Student: The target is phage virion morphogenesis protein from Verrucomicrobiota.

Target sequence: MSLRISNQLSPALRQLASAFADKTPILEAMGLQLVSLTKRSFSDASLRPSPWKPHKYNYGGHNLLRKSGALWQSIRITEVNGTFVRVGSDRKYAALQQFGGIIRPVNAKFLRFRIAGRLVMAKQVEIPPRPFFPFTAGGQMTQTAQDKIEKVGLAKVNAMMKQAGF

Starting binder sequence: MTKDEFIDAVLKLENTDEVKILYVEDGRVYFSFKLDDDVLEFDILYDDDGSIPLFPKDESVSKEEVLIVLFFIVSHL

A model of the two together, with the target as the first chain:
Amino acid sequence: MSLRISNQLSPALRQLASAFADKTPILEAMGLQLVSLTKRSFSDASLRPSPWKPHKYNYGGHNLLRKSGALWQSIRITEVNGTFVRVGSDRKYAALQQFGGIIRPVNAKFLRFRIAGRLVMAKQVEIPPRPFFPFTAGGQMTQTAQDKIEKVGLAKVNAMMKQAGF
Amino acid sequence: MTKDEFIDAVLKLENTDEVKILYVEDGRVYFSFKLDDDVLEFDILYDDDGSIPLFPKDESVSKEEVLIVLFFIVSHL
């Protein structure tokens, strides 16, 4: 799964950045903040768009969804240019954790499987969402993340203006 | 789908990077699944009752791991 920030500059930030032909440094700074907020959501529930259902075992901090911390470690800027920045994870289960899922058999009437020694038979299975990217199921970034990313974008524009003598 | 069609569909999962077929017997396919750096072992079988049984070899495989693998397998059948 990948989540993408592309041309999500606020009108005010876009106007300030219009003096620069190459907006890549601004978008990169915003992408790094999104990476930081996403990784911090594993330990800070206030950064999550919705609460996570508890696990049976407490994996601790960065390891919450996988013992190895592989999902947490995979979160990075995947693409950045003068037009957009994209942040995401290359773990094939990332979207399933973010949005949850429903497992329905295609060519059978039931699913039958064993979890912790117990046999389960069901027409479908729901996997609860444990969203770690600061986006709602409708694709809207949380207000907290928007505010924090905007602040970083503005700080970067100001630094670039100072370096250029504005 | 027939028993033979089921077996063929499961065997084609080896075209993915995640699945390695270990062996097949009597409507049952034993396979390994690579999840991050872990290798988890499962079997899956064709059953006349209209179910698709998926069983981890080791009960230490967590609920979350079983469901991730189940989602992957069902999505590719």

Tutor: Every structure and binding outcome here is a computed prediction, with nothing measured.

Student: The first step is P53D. The binder's P53, in strand 4, rests against target R112. Should the mutation be carried forward?

Tutor: Yes, it is predicted to boost binding greatly, and this variant becomes the current lead. D53 keeps the contact and adds a salt bridge to R112. Binder S51 also gains a hydrogen bond to R112, and binder Y46 reaches target N107 and A108. Charge pairing probably helps, and removing proline may let the strand settle better.

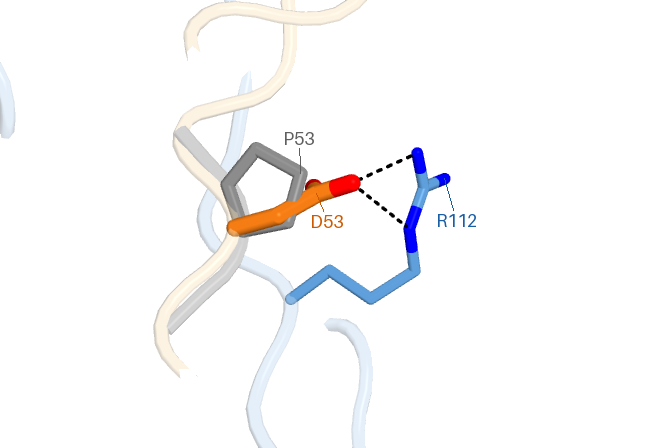
P53D beside target R112, with the old side chain gray, the new one orange and target residues blue. Here and below, any dashes link polar atoms that lie close in one sampled model; the text follows the consensus of the predictions, so the two can differ.

Student: Binder loop residue D36 forms salt bridges with target R66 and R91, touches A70 and hydrogen-bonds to Y93. Binder L54, in strand 4, pairs its backbone with target R112. Would D36I/L54D bind any differently?

Tutor: Yes, far more weakly by prediction, and no reliable bound arrangement emerges. Isoleucine cannot form salt bridges, and aspartate may suit the strand poorly, but this step cannot separate the two.

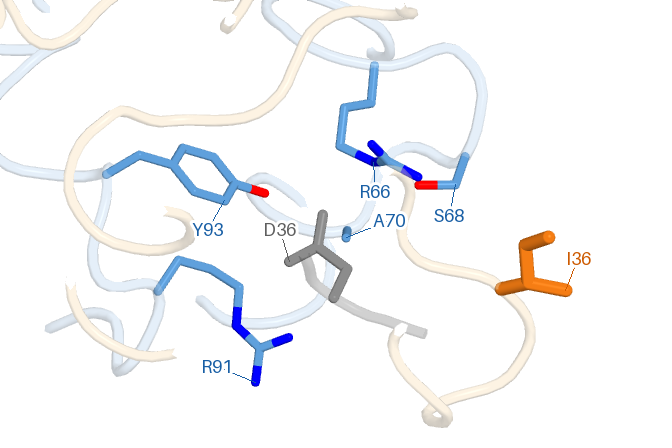
D36I, with the variant laid onto the earlier design's pose, near target R66, R91 and Y93.

Student: Binder D17, in a loop, has no steady target contact, while K63, in helix 2, leans on target I115. Is D17E/K63E bad news for binding?

Tutor: No, it is predicted to be good news, and both mutations join the current lead. E17 forms a salt bridge with target K92, plausibly through its longer reach. E63 keeps I115, adds contacts with target H55, K56 and Y57, and hydrogen-bonds to the backbone of K56, Y57 and N58. A carboxylate can accept bonds from backbone NH groups, which lysine cannot. Still, the credit belongs to the pair.

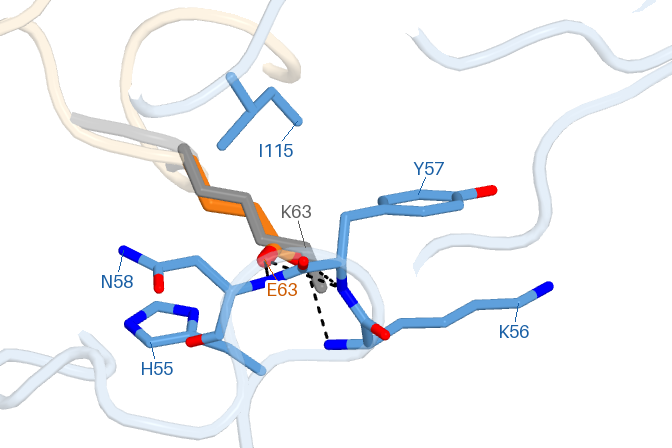
K63E with target H55, K56, Y57, N58 and I115.

Student: Binder loop residue E18 has a salt bridge to target K92, and P56, in strand 4, touches target R114. Does E18N/P56E make the binder stickier?

Tutor: No, it comes out less sticky in the model. N18 keeps a hydrogen bond to K92 but lacks the charge. E56 gains a salt bridge to R114, while binder E59 loses its own, along with a hydrogen bond to target G117. The new bridge may merely replace an existing one, though either mutation could cause the drop.

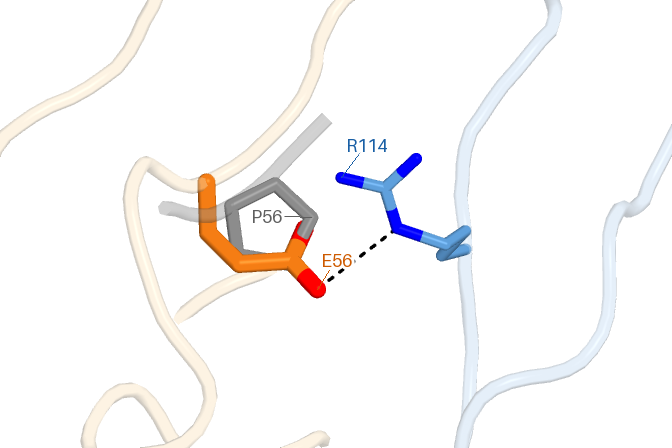
P56E beside target R114.

Student: In helix 2, binder E63 holds the target's H55 to N58 loop, and E64 touches target L65 and hydrogen-bonds to the backbone of R66. Does E63V/E64L favour or disfavour binding?

Tutor: It strongly disfavours predicted binding. V63 touches target Y59 and I115, and the binder's new L64 meets the target's L64, but both glutamates' hydrogen bonds are gone. Hydrophobic contact seems a poor substitute along these exposed backbones, although the two losses cannot be weighed separately.

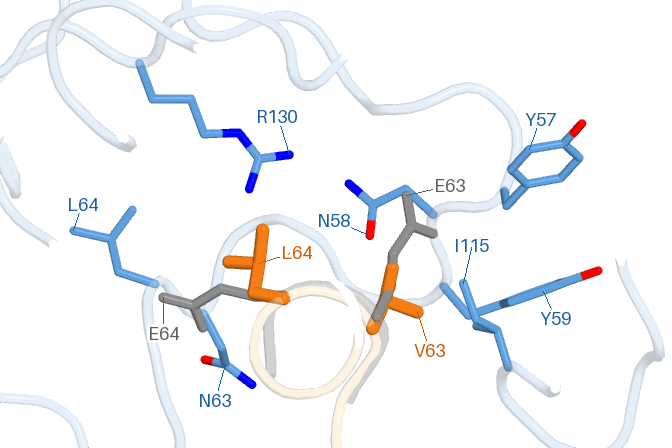
E63V/E64L among target Y57, N58, Y59, L64 and I115.

Student: Binder loop residue D49 touches target F110 and forms a salt bridge with R112, whose backbone pairs with binder L54. Does the D49T/L54A variant enhance binding?

Tutor: No, computed binding is essentially unaltered, so the lead stands. T49 only grazes the target, while A54 preserves the backbone bond. The lost bridge may be dispensable because binder D47 and D53 also pair with R112 in the lead, and position 54 apparently needs little bulk.

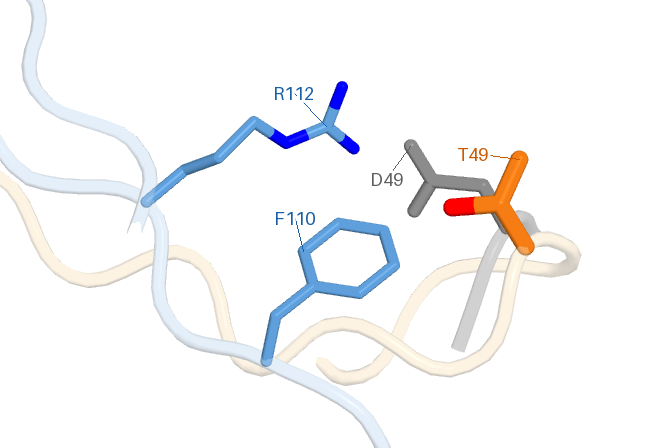
D49T near target F110 and R112.

Student: Binder L70, in helix 2, sits against target I103, L111 and F113. Should L70Y be carried forward?

Tutor: No, it is predicted to undermine binding. Y70 keeps all three contacts and adds a hydrogen bond to the backbone of target R112, while binder I52 loses touch with L111. The contacts don't clearly explain the drop, though a larger, partly polar ring may fit this hydrophobic patch less well.

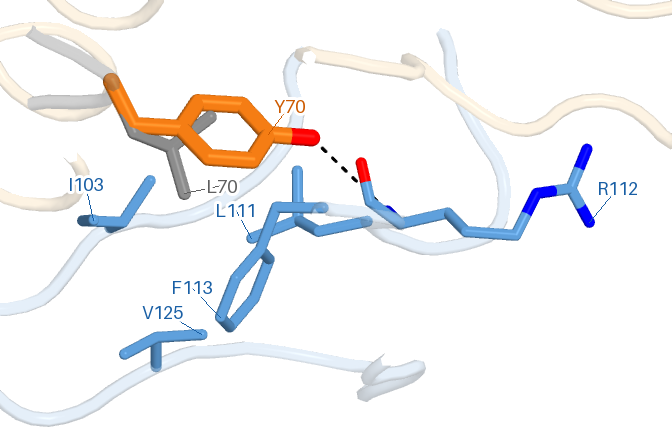
L70Y with target I103, L111, R112, F113 and V125.

Student: Binder L35, in strand 2, lies against target R66 and Y93, and its backbone hydrogen-bonds to R66. Would L35E bind any differently from the current lead?

Tutor: Yes, more weakly, according to the prediction. E35 touches only Y93 and forms no salt bridge with the nearby arginine. Its neighbour, binder D36, also loses hold of Y93. Leucine's fit probably helps position this whole turn.

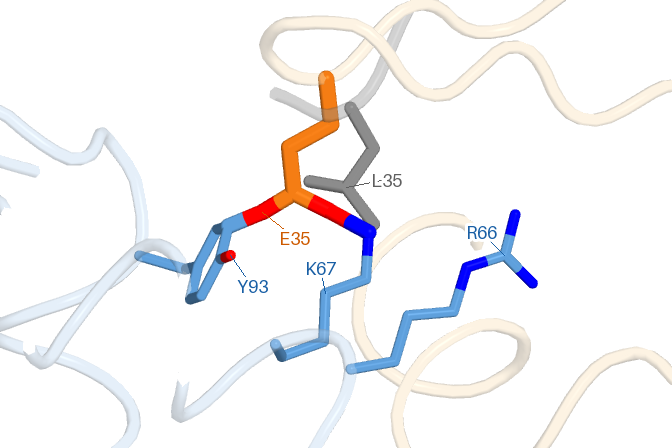
L35E near target R66, K67 and Y93.

Student: Binder D36 engages target R66, R91, A70 and Y93. Is D36G on its own bad news?

Tutor: Yes, predicted binding falls. G36 barely brushes A70 and R91. With no side chain, it gives up two salt bridges and a hydrogen bond, which likely explains the loss, and it may loosen the loop too.

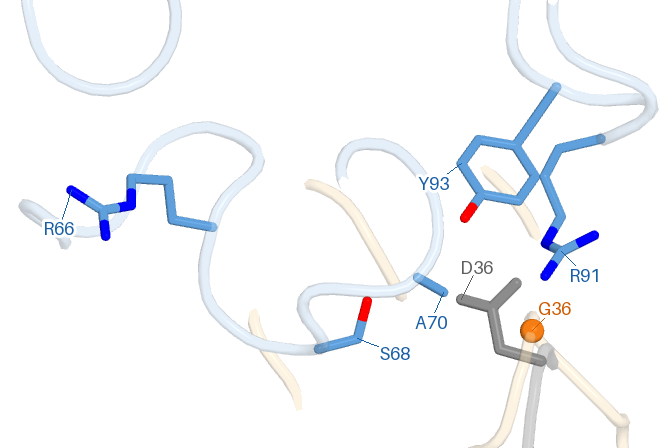
D36G with target R66, S68, A70, R91 and Y93.

Student: Binder L54 contacts target R112 through its backbone. Does L54K make the binder stickier?

Tutor: No, it is modelled as far less sticky. K54 loses that bond and only skims target R114. The backbone bond from binder G50 to target K109 also goes, as do the contacts of binder Y46, suggesting that the strand pairing is disrupted. Repulsion from the arginines is possible, but the aspartate variant also fared badly while the alanine one held up, so charge of either sign may be the trouble.

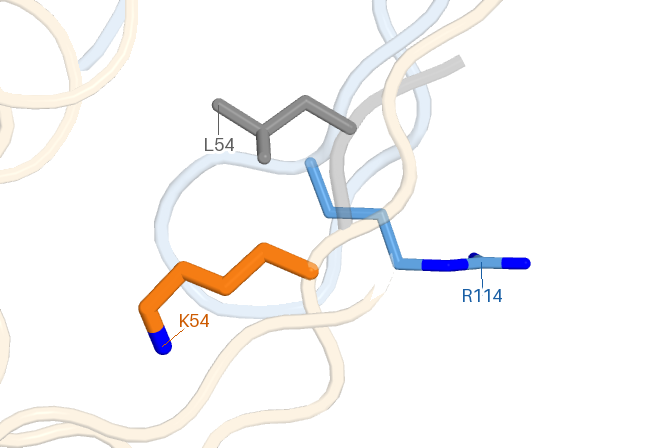
L54K near target R114, with the old binder laid onto the new pose.

Student: Binder L67, in helix 2, touches target F113 and I127. Does L67F favour or disfavour binding?

Tutor: It does neither in the prediction, and the lead is unchanged. F67 keeps both partners and adds target Y57, I115 and V125. There seems to be room for a ring, but the extra contact brings no clear gain.

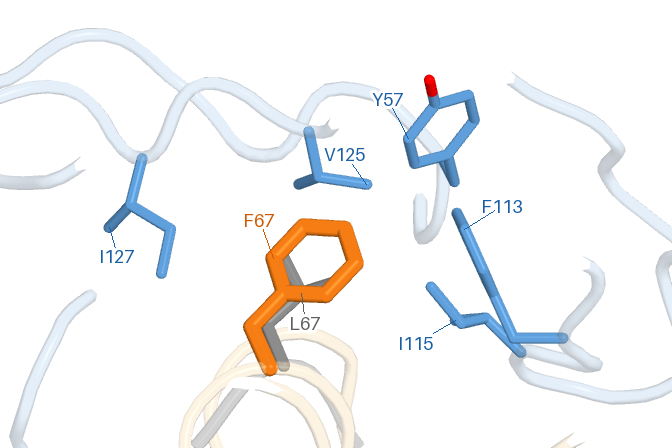
L67F among target Y57, F113, I115, V125 and I127.

Student: Binder L54 pairs with the backbone of target R112, and binder E64 contacts target L65 and R66. Does L54E/E64R enhance binding?

Tutor: No, it sharply reduces predicted binding, leaving no trustworthy pose to inspect. This fits the idea that position 54 dislikes charge. However, R64 also brings a positive charge to a basic region of the target, so either or both could be responsible.

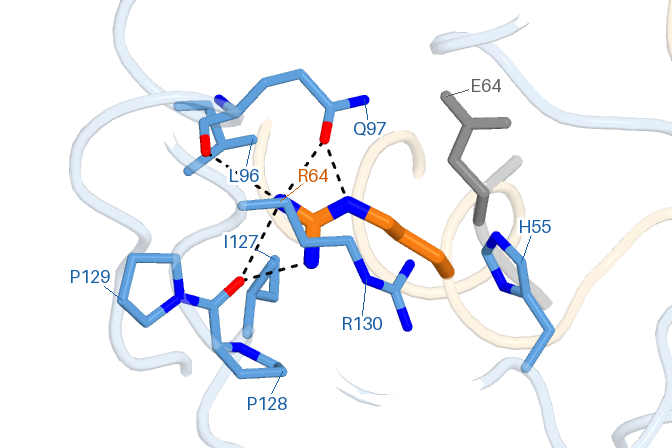
E64R with target H55, L96, Q97, I127 and R130.

Student: Binder K34, in strand 2, makes no lasting target contact, and D53 forms a salt bridge with target R112. Should K34R/D53E be carried forward?

Tutor: It is optional, since predicted binding seems unaffected, and the lead keeps K34 and D53. R34 also has no steady partner, and E53 retains the bridge. Either acid appears to serve, perhaps because arginine is flexible enough to adjust.

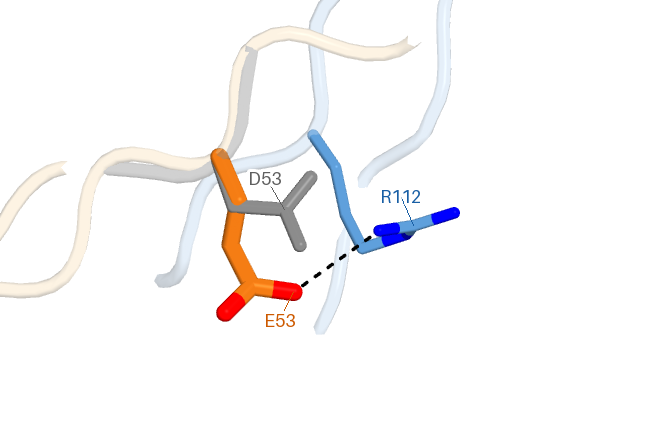
D53E beside target R112.

Student: Binder D36 bridges target R66 and R91, and binder L70 covers target I103, L111 and F113. Would D36G/L70N bind any differently?

Tutor: Yes, it is expected to bind more weakly. G36 hardly reaches target Y93, and N70 trades the leucine's three partners for target V125 alone. A small polar amide probably covers that patch poorly, but D36G already lowers predicted binding by itself, so the cost of L70N is uncertain.

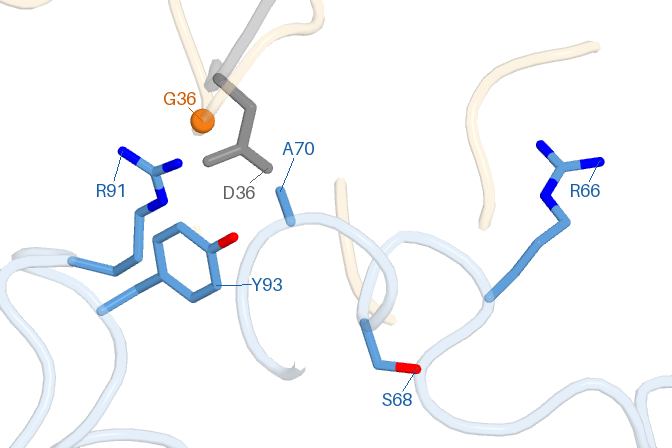
D36G near target R66, S68, A70, R91 and Y93.

Student: Binder L35 nestles against target R66 and Y93. Is L35W bad news?

Tutor: Yes, modelled binding weakens. Like glutamate, tryptophan keeps Y93 but loses R66, and binder D36 again lets go of Y93. Since a charged residue and a bulky aromatic have the same effect, leucine's size and shape probably matter as well as its hydrophobicity.

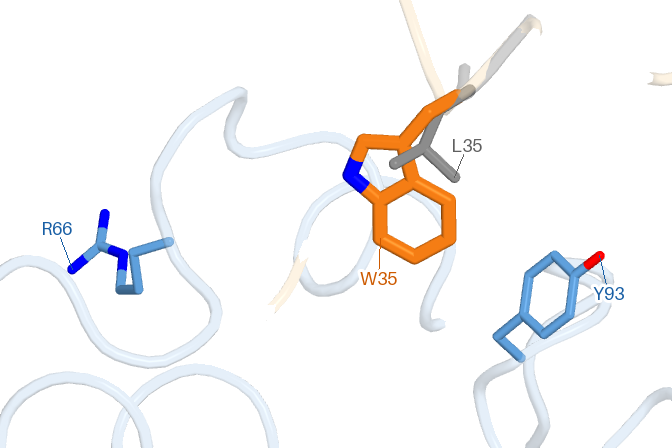
L35W beside target R66 and Y93.

Student: Which design is best overall, and what does this target want?

Tutor: The best is D17E/P53D/K63E, predicted to bind far better than the starting design, with a confidently modelled interface.

Final sequence: MTKDEFIDAVLKLENTEEVKILYVEDGRVYFSFKLDDDVLEFDILYDDDGSIDLFPKDESVSEEEVLIVLFFIVSHL

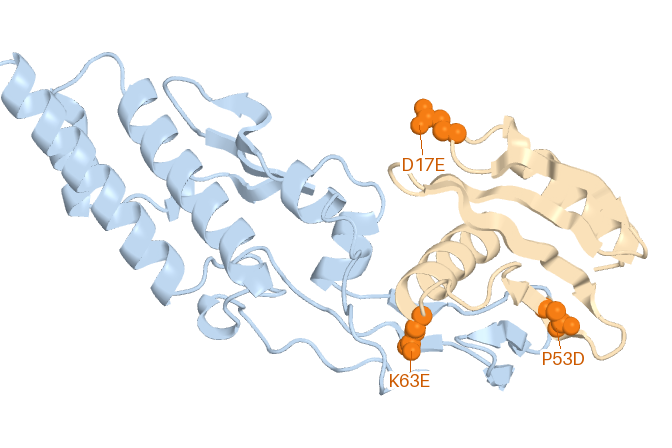
The whole final complex, with the target pale blue, the binder pale orange and side chains that differ from the start as orange spheres.

Tutor: The predictions favor a binder whose strand 4 pairs with the target backbone from K109 to R112, with an acid at 53 facing R112 and an uncharged residue, leucine or alanine, at 54. They favor more acids on the binder: D36 for target R66 and R91, E17 and E18 for K92, and E63 and E64 for the backbones of the target's loops. The support for those four glutamates comes only from paired mutations.

Binder helix 2 should cover target I103, L111, F113 and I127 with hydrophobic side chains, preferably leucine at 70 and leucine or phenylalanine at 67. Leucine is also favored at binder position 35, against target R66 and Y93.

The predictions argue against a charge at 54, stripping the acid from 36, making 63 and 64 both hydrophobic, and enlarging 35 or 70. Even on this basic surface, an added acid seems useful only where it finds a partner without displacing an existing contact.